# Fitting a minibinder to a nucleotidyl transferase domain

The site posed the problem of covering a largely oily surface while accommodating the polar groups set into it. Aliphatic side chains from a helical stretch lay near aromatic rings from strands, with serine and threonine hydroxyls among them and charged residues around the edges. The target was a polymerase nucleotidyl transferase domain-containing protein from Alphaproteobacteria, and the binder was a 63-residue miniprotein. All structures were computed, and each verdict reflects a prediction about the interface, not a measured affinity.

Target sequence: MHGIPMNEPQAGLPPAIIFGADQRVIGTSPYPCPWFEFKQRFAFNPQRLALAEKFEAWVGNLLAIVAPEFIWIGGSYASDKPDPKDIDAVLFYRYRQPFADPQSHAGFLNANNGLLSPAAVKRNFSVDGACVALSMPVERLIAISAEWTMIFSGNPDGSRRAFYCIPIASML

Starting binder: MTVEQAETILDSFDGILEPEEFLQLIEFIEEGFKDDEEPPARALRRAIREMKKIVRKKIAEQQ

Predicted complex (target, then binder):
């Protein structure tokens, strides 16, 4: 049972991150955070708990078909907003087996559309984001990752927002 | 891409990608900053040189 650390900030702030003397978050996003700490910190009311439980169901289903490595979580869920509608997340994964040909790869994606397609995942699990295959060319992986760091780091008013990296091992 | 984004990407994929894939990623990022002479980019390129030594050693040990 993990309790609240002695020097954690007030509710609505991440308990796993220690602020510096100027009350800024130490380091830059994404901040490494095990799932149990993230959930303890951010699932602070029944609506947020329900979203966290759907997120867990999504990841649990994904573990049967791919090998996730880590997840970035950002957006309003990673804040003190009491009523976020979804969890903004990017899940990075490997395929468990090589595909024999492009047709078998496409067949896999079609068969698992409900767990991998952004539209289906948002509809079924209230997760808004993307699944990113680590097997893509490195220049594409860099470009997609850079884009999501920008999306997750900013608020509409131009201020900075923290986002978190959840190792998949912390969810097993 | 900014130096901060590059550092995030390097940290996120270190130990996740196979050493050969990670070396390719490092080299792609390094190329993107080759002409940037501002202090943050120069510091990043220095860190990249050390990182490449470590990764190349890992690759050699696997062979």
């Amino acid at each position: 049972m993990h309790g609240i650390p002695m020097n954690e900030p007030q509710a609505g702030l991440p308990p796993a991150i220690i602020f510096g003397a100027d009350q800024r978050v130490i380091g830059t996003s994404p901040y490494p955070c095990p799932w149990f700490e993230f959930k303890q910190r951010f699932a602070f009311n029944p609506q947020r708990l329900a979203l966290a439980e759907k997120f867990e169901a999504w990841v649990g289903n994904l573990l049967a078909i791919v090998a996730p490595e880590f997840i970035w979580i950002g957006g309003s869920y990673a804040s003190d907003k009491p009523d976020p509608k979804d969890i903004d997340a990017v899940l990075f994964y490997r395929y468990r087996q090589p595909f024999a040909d492009p047709q078998s790869h496409a067949g896999f994606l079609n068969a698992n559309n409900g767990l991998l397609s952004p539209a289906a995942v948002k509809r079924n699990f209230s997760v808004d984001g993307a699944c990113v295959a680590l097997s893509m060319p490195v220049e594409r992986l860099i470009a997609i990752s850079a884009e999501w760091t920008m999306i997750f780091s900013g608020n509409p008013d131009g201020s900075r927002r923290a986002f978190y990296c959840i190792p998949i091992a912390s969810m097993l | 891409m900014t130096v901060e984004q590059a550092e995030t990407i390097l940290d996120s994929f270190d130990g996740i990608l196979e050493p050969e894939e990670f070396l390719q990623l490092i080299e792609f990022i390094e190329e993107g900053f080759k002409d940037d002479e501002e202090p943050p980019a120069r510091a990043l390129r220095r860190a990249i040189r050390e990182m490449k030594k470590i990764v190349r050693k890992k690759i050699a040990e696997q062979q």

The binder met the target with its N-terminus, its first two helices and the loop between them. Each candidate was made from, and compared with, the best design up to that point, called the parent sequence. All replacements were in the binder.

## The first helix and its flanks

Candidate 1 combined p.Glu4Pro in the first helix with p.Ile16Lys in the loop, and predicted affinity fell sharply. Proline could not keep the salt bridge from Glu4 to target Arg160. Lys16 retained the isoleucine's contact with target Phe70 and its backbone hydrogen bond to Arg94, but lost Glu69. Binder Ser12 also left target Phe70, while binder Glu21 gained a salt bridge with target Arg94. Either a helix disturbed by proline or a charge beside an aromatic surface could have been responsible.

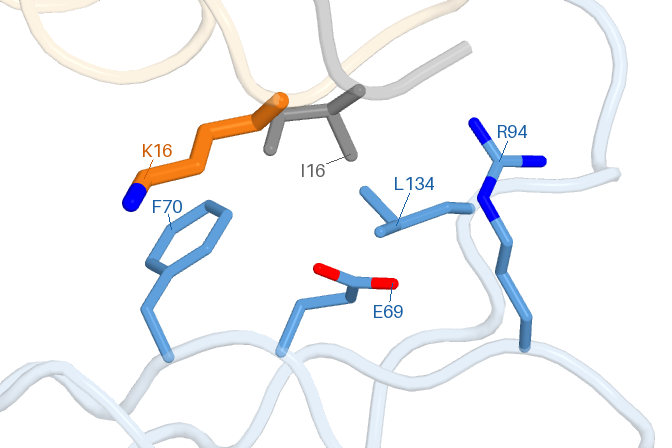
The p.Ile16Lys site, with the old side chain in gray, the new one in orange, and target Glu69, Phe70, Arg94 and Leu134 in blue. These views use one predicted model apiece and draw its polar contacts as dashes; the text counts only contacts that most of the models share.

Candidate 2, carrying p.Thr8Gln in the first helix and p.Ile29Tyr in the second, was computed to be strongly unfavorable. Thr8 had hydrogen-bonded to the backbone of target Ser29 and rested against Pro30, Trp72 and Thr149, whereas glutamine found no lasting partner. Ile29 had only grazed target Ile142; tyrosine reached Leu141 and hydrogen-bonded to Ser145. The binder docked differently, so these new contacts were not simple additions to the old interface.

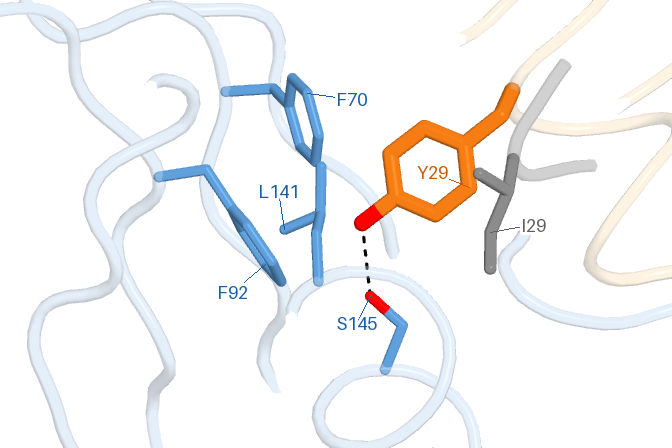
The p.Ile29Tyr site with target Phe70, Phe92, Leu141 and Ser145, the old binder superimposed on the new pose.

With p.Phe13Tyr in the first helix, candidate 3, the modelled interaction got weaker. The ring stayed against target Phe70, Phe92, Leu134 and Leu141, and its contact with Ser145 became a hydrogen bond. However, binder Leu17 lost target Leu134 and Leu141, and binder Gln5 traded its hydrogen bond to target Thr149 for packing against Ala146 and Thr149. Accommodating the hydroxyl apparently cost more elsewhere than it returned.

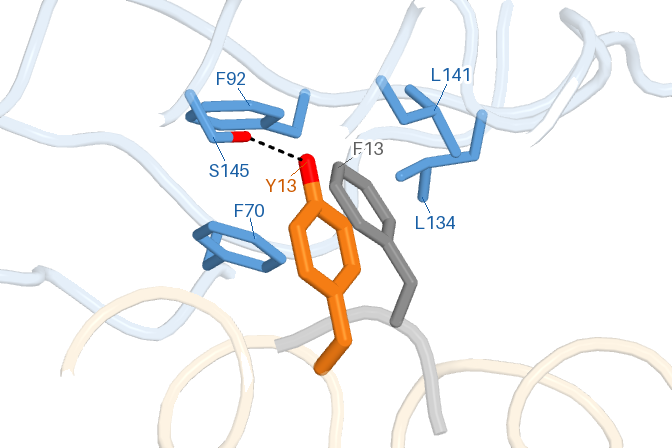
The p.Phe13Tyr replacement among target Phe70, Phe92, Leu134, Leu141 and Ser145.

Candidate 4 paired p.Glu21Asp and p.Phe28Met in the second helix and was predicted to destabilize the complex greatly. Glu21 had only brushed target Arg94 and Val138, while Phe28 had lain against Glu139 and Ile142. No reliable binding arrangement emerged, so the effects of the shorter acid and the lost ring could not be separated.

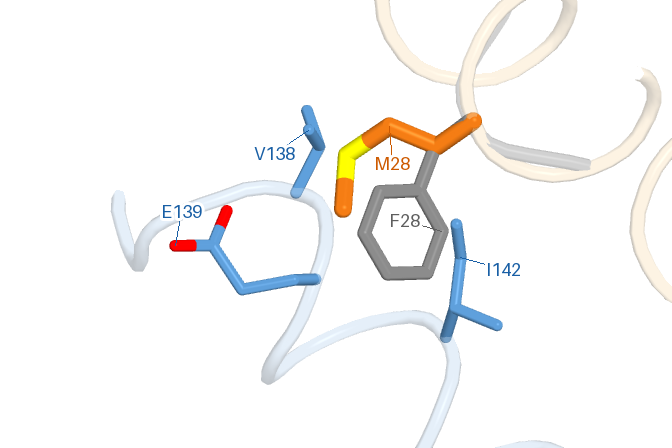
The p.Phe28Met variant overlaid on the parent pose, with target Val138, Glu139 and Ile142.

Candidate 5 placed p.Thr8Tyr in the first helix, and predicted affinity dropped steeply. The model could not position this binder with confidence. Threonine had offered a hydroxyl to the target's Ser29 backbone and a compact shape to Pro30, Trp72 and Thr149. Together with the glutamine candidate, this suggested little room for a longer side chain, even a polar one.

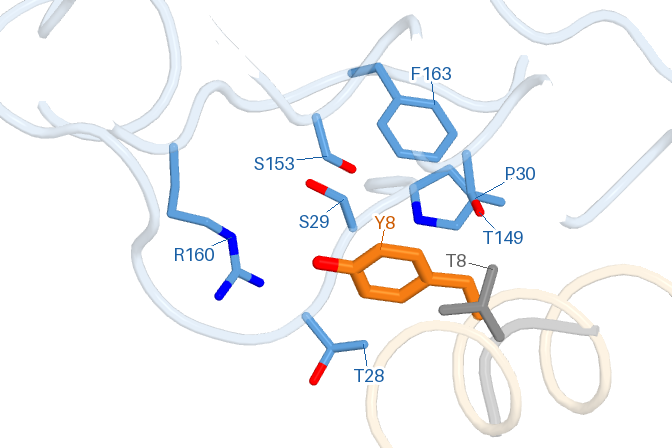
The p.Thr8Tyr site with target Thr28, Ser29, Pro30, Thr149 and Arg160.

## The aromatic patch and nearby arginines

Candidate 6 introduced p.Ser12Thr in the first helix and p.Gly32Glu in the second, and predicted affinity rose. Serine had touched target Phe70; threonine, with its extra methyl group, also reached Trp72. Binder Phe13 lost target Phe70, and binder Ile16 lost target Glu69. Position 32 had no persistent target contact before or after, although glutamate favors a helix more than glycine does. Better packing, a steadier helix or both could have helped, and this candidate became the parent sequence.

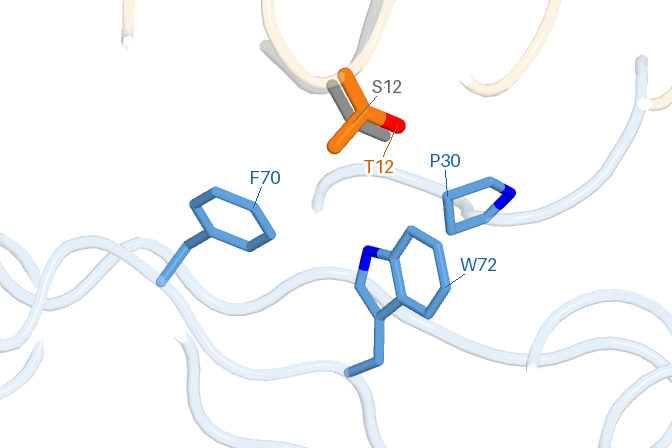
The p.Ser12Thr replacement beside target Pro30, Phe70 and Trp72.

In candidate 7, p.Glu4Asp in the first helix left predicted affinity essentially unchanged. The shorter acid no longer held the salt bridge to target Arg160, so that pairing seemed to contribute little, as often happens when water competes for charged groups. The parent sequence kept Glu4.

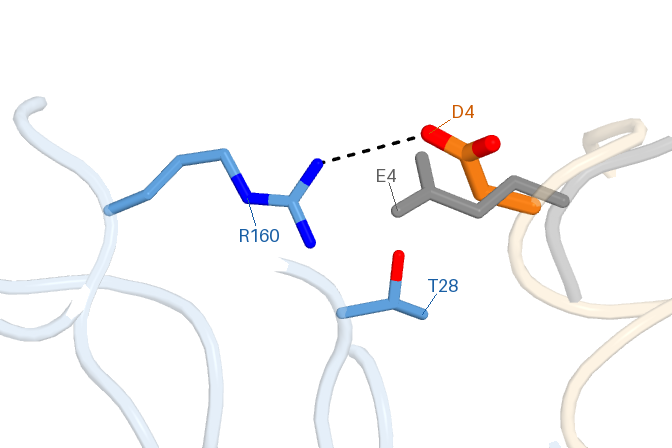
The p.Glu4Asp replacement with target Thr28 and Arg160.

The loop replacement p.Ile16Phe, candidate 8, made the modelled interaction much weaker. Phenylalanine kept target Phe70 and the backbone hydrogen bond to Arg94, but touched Glu69 in place of Leu134. The binder shifted, with its Leu17 leaving target Leu141 and its Gln24 leaving target Val138. The rigid ring probably could not fit where the branched isoleucine had.

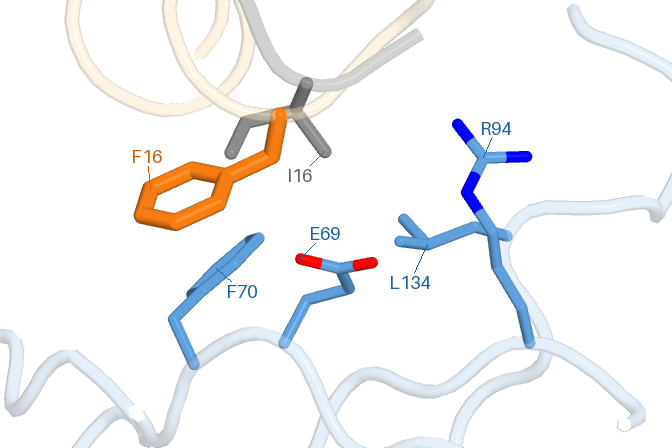
The p.Ile16Phe replacement with target Glu69, Phe70, Arg94 and Leu134.

Candidate 9 repeated p.Phe13Tyr, now alongside Thr12 and Glu32, and was predicted to stabilize the complex. Tyrosine gave up target Phe92 but stayed against Leu134, Leu141 and Ser145, hydrogen-bonding to Ser145 and to the backbone of Leu141. The neighboring losses of candidate 3 did not recur. Perhaps the ring, already off target Phe70 in this parent, was better placed to satisfy a hydroxyl. The same replacement had thus given opposite results in two backgrounds, and this time it entered the parent sequence.

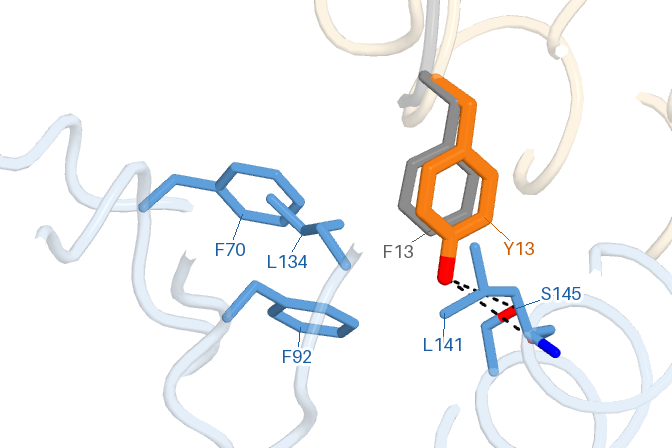
The p.Phe13Tyr replacement with target Phe70, Phe92, Leu134, Leu141 and Ser145.

## The helical face of the target

Candidate 10, p.Gln5Ser in the first helix, was computed to be highly unfavorable. Glutamine had hydrogen-bonded to target Thr149 and the backbone of Ala146, and the serine variant had no dependable docked structure. Serine was polar too, but probably too short to span the gap.

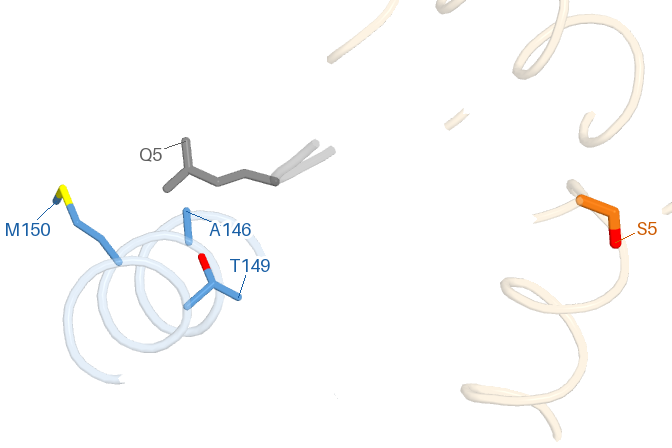
The p.Gln5Ser variant overlaid on the parent pose, with target Ala146, Thr149 and Met150.

For p.Tyr13Arg, candidate 11, predicted affinity fell a long way, and the binder's placement became uncertain. Arginine can donate hydrogen bonds, but it would have brought a flexible, charged side chain to where the tyrosine ring had rested on target Leu134 and Leu141. Removing water from that charge was likely costly.

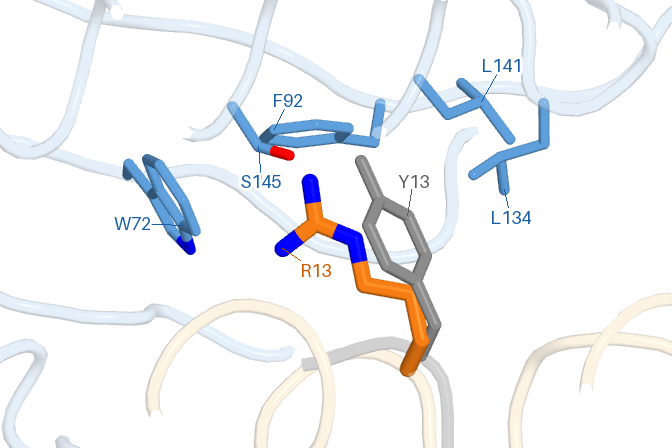
The p.Tyr13Arg variant overlaid on the parent pose, with target Trp72, Phe92, Leu134, Leu141 and Ser145.

Candidate 12 carried p.Leu25Gln in the second helix and was predicted to destabilize the complex severely. Glutamine touched target Val138 and Ile142 just as leucine had, but the binder moved and its Gln5 lost the hydrogen bond to target Thr149. Keeping the same neighbors was not enough, plausibly because hydrocarbon side chains offered the amide no hydrogen-bonding partner.

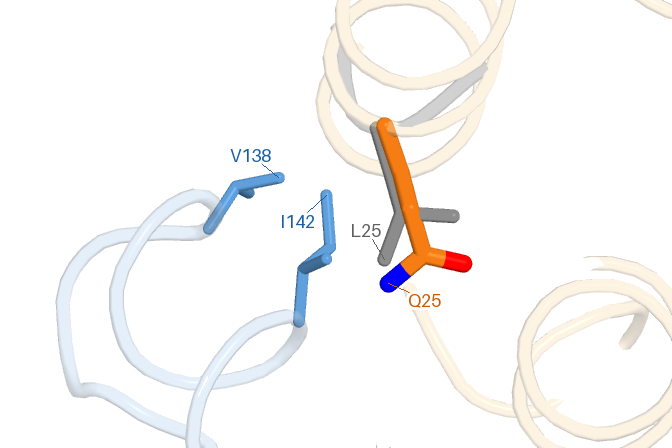
The p.Leu25Gln site with target Val138 and Ile142, the old binder superimposed on the new pose.

Candidate 13 joined p.Tyr13Leu in the first helix to p.Gln24Ala in the second, and the modelled interaction weakened greatly. Leucine touched target Phe70 and Leu141, without tyrosine's hydrogen bonds or its contact with Leu134. Ala24 settled against target Val138, which glutamine had only skimmed. Binder Gln5 gained packing on target Ala146, and binder Ile16 exchanged target Leu134 for Glu69. Losing the tyrosine seemed the likelier cause, though neither replacement was tested alone.

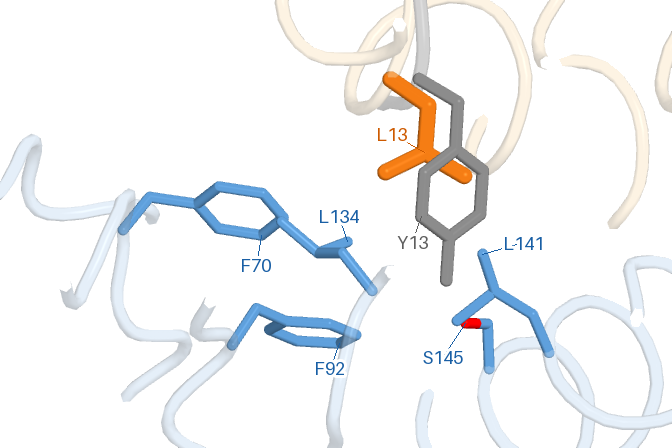
The p.Tyr13Leu replacement with target Phe70, Phe92, Leu134, Leu141 and Ser145.

Candidate 14 put p.Leu17Gln in the loop, and predicted affinity fell heavily. Leucine had covered target Leu141, and with glutamine no convincing complex was modelled. As at position 25, an amide of similar size appeared to be a poor substitute against a nonpolar surface.

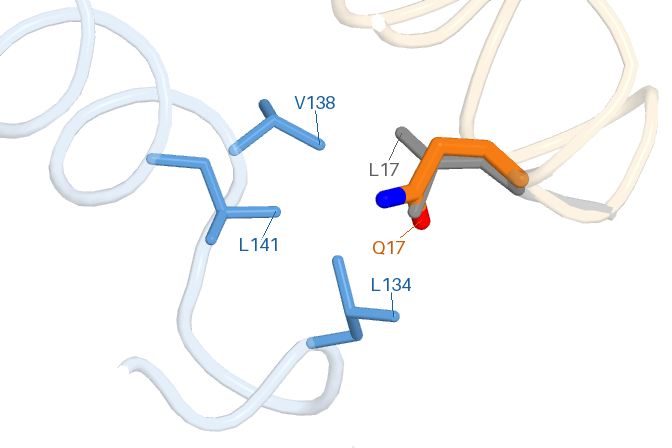
The p.Leu17Gln variant overlaid on the parent pose, with target Leu134, Val138 and Leu141.

## The loop and the margins of the site

Candidate 15, with p.Ile16Leu in the loop and p.Gln24Leu in the second helix, was computed to be unfavorable. Leu16 kept the isoleucine's contacts and added target Glu69. Leu24 packed more fully on target Val138, which binder Phe28 now also reached, while binder Tyr13 lost its packing on target Ser145. That loss may have mattered, but the contacts did not clearly explain the decline.

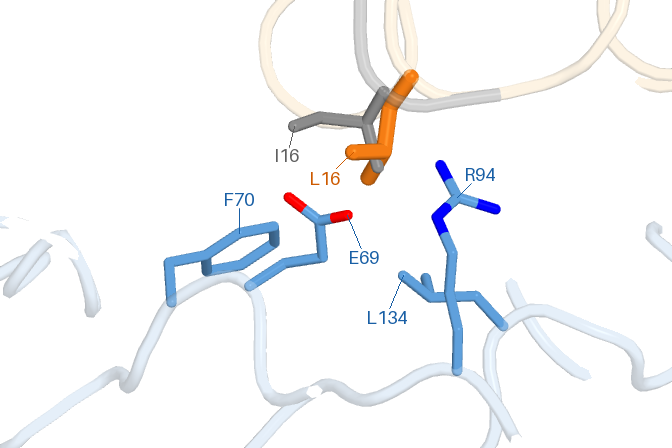
The p.Ile16Leu replacement with target Glu69, Phe70, Arg94 and Leu134.

Two first-helix replacements, p.Glu4Leu and p.Tyr13Ala, made up candidate 16, whose modelled interaction was far weaker and whose docking was unresolved. Leucine could not pair with target Arg160, and alanine lacked both the ring and the hydroxyl that had engaged Leu134, Leu141 and Ser145. Since the salt bridge had been dispensable in candidate 7, suspicion fell mainly on position 13.

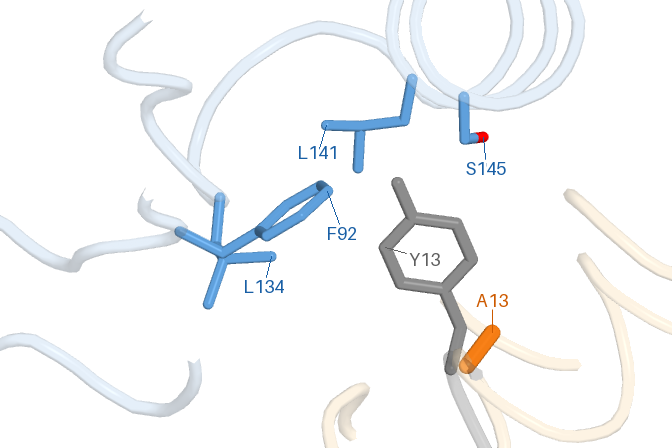
The p.Tyr13Ala variant overlaid on the parent pose, with target Phe92, Leu134, Leu141 and Ser145.

At the N-terminus, p.Met1Gln in candidate 17 was predicted to be strongly destabilizing. Methionine had lain on target Ile142, and the variant could not be placed reliably. Loss of nonpolar cover was a plausible reason, though that modest contact hardly accounted for so large an effect.

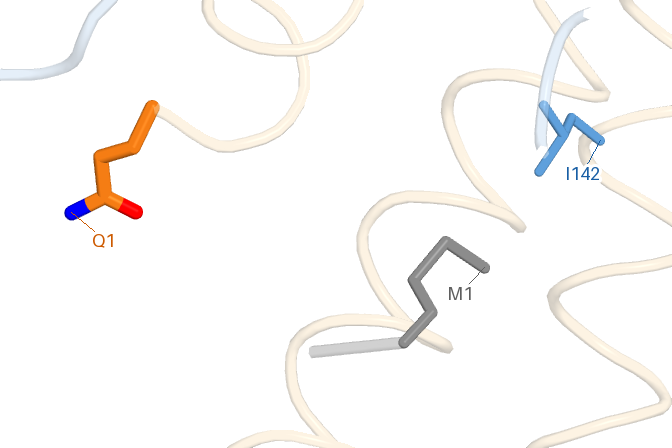
The p.Met1Gln variant overlaid on the parent pose, with target Ile142.

Candidate 18 combined p.Thr12Ile in the first helix with p.Phe28Glu in the second, and predicted affinity fell substantially. Isoleucine kept target Phe70 and Trp72 and added Pro30, but binder Thr8 lost target Thr149 and binder Tyr13 lost its packing on target Ser145. Glu28 still touched target Ile142, while bringing a negative charge close to Glu139. Crowding and repulsion could each have contributed.

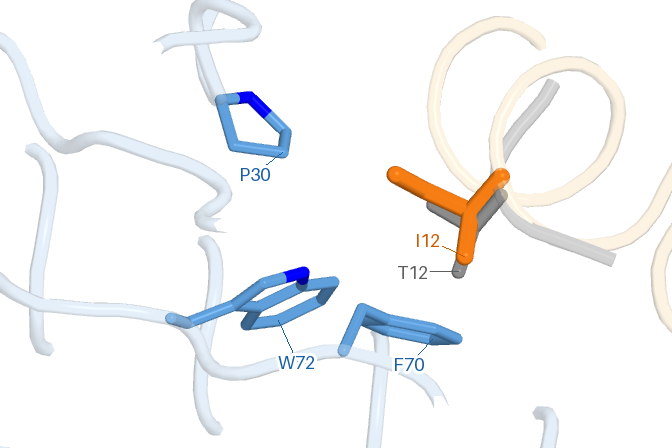
The p.Thr12Ile replacement with target Pro30, Phe70 and Trp72.

Candidate 19, p.Phe28Ala in the second helix, left the modelled interaction about as strong as before. Alanine lost target Glu139 and scarcely reached Ile142, so the ring appeared to add little. Its mere absence was therefore unlikely to explain candidates 4 and 18. The parent sequence retained Phe28.

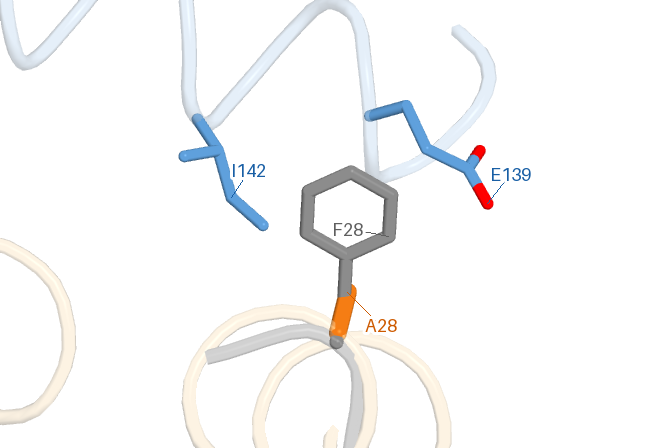
The p.Phe28Ala replacement with target Glu139 and Ile142.

## The complete interface

The best design was candidate 9, which carried p.Ser12Thr, p.Phe13Tyr and p.Gly32Glu. Its interface was modelled with confidence, and its predicted binding was far stronger than that of the starting binder.

Final binder: MTVEQAETILDTYDGILEPEEFLQLIEFIEEEFKDDEEPPARALRRAIREMKKIVRKKIAEQQ

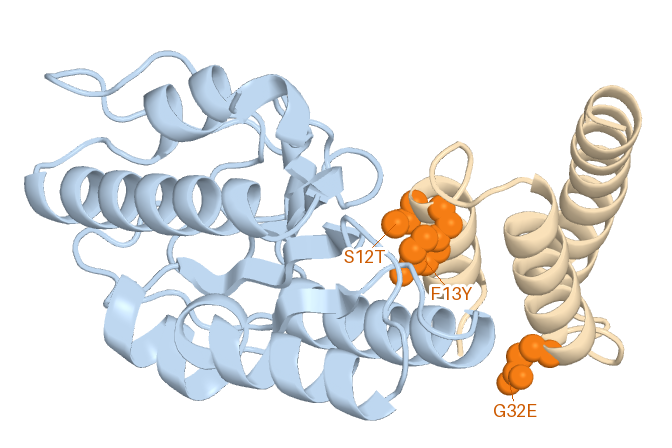
The final complex, with the target in pale blue, the binder in pale orange and the side chains that differ from the start as orange spheres.

The predictions favored nonpolar cover for the target's nonpolar side chains: binder Leu17 on target Leu141, Leu25 on Val138 and Ile142, Met1 on Ile142, and Ile16 on Phe70 and Leu134. Binder Ile9 also lay against the target's helical face but was never varied. At binder position 13 they favored an aromatic ring, with tyrosine preferred once Thr12 and Glu32 were present and its hydrogen bonds reached both target Ser145 and the Leu141 backbone.

Polar residues in the first helix seemed to need the proper reach: a long Gln5 for target Ala146 and Thr149, and a compact Thr8 for the Ser29 backbone. Binder Thr12 suited target Phe70 and Trp72, although its benefit was never separated from that of Glu32. The binder's Glu4 salt bridge and Phe28 ring could each be lost at little predicted cost.

The predictions argued against bulky rings at binder positions 8 and 16, a short side chain at 5, arginine at 13, and polar amides at 1, 17 and 25. Less certainly, they also disfavored a small or aliphatic residue at 13 and an acid facing target Glu139.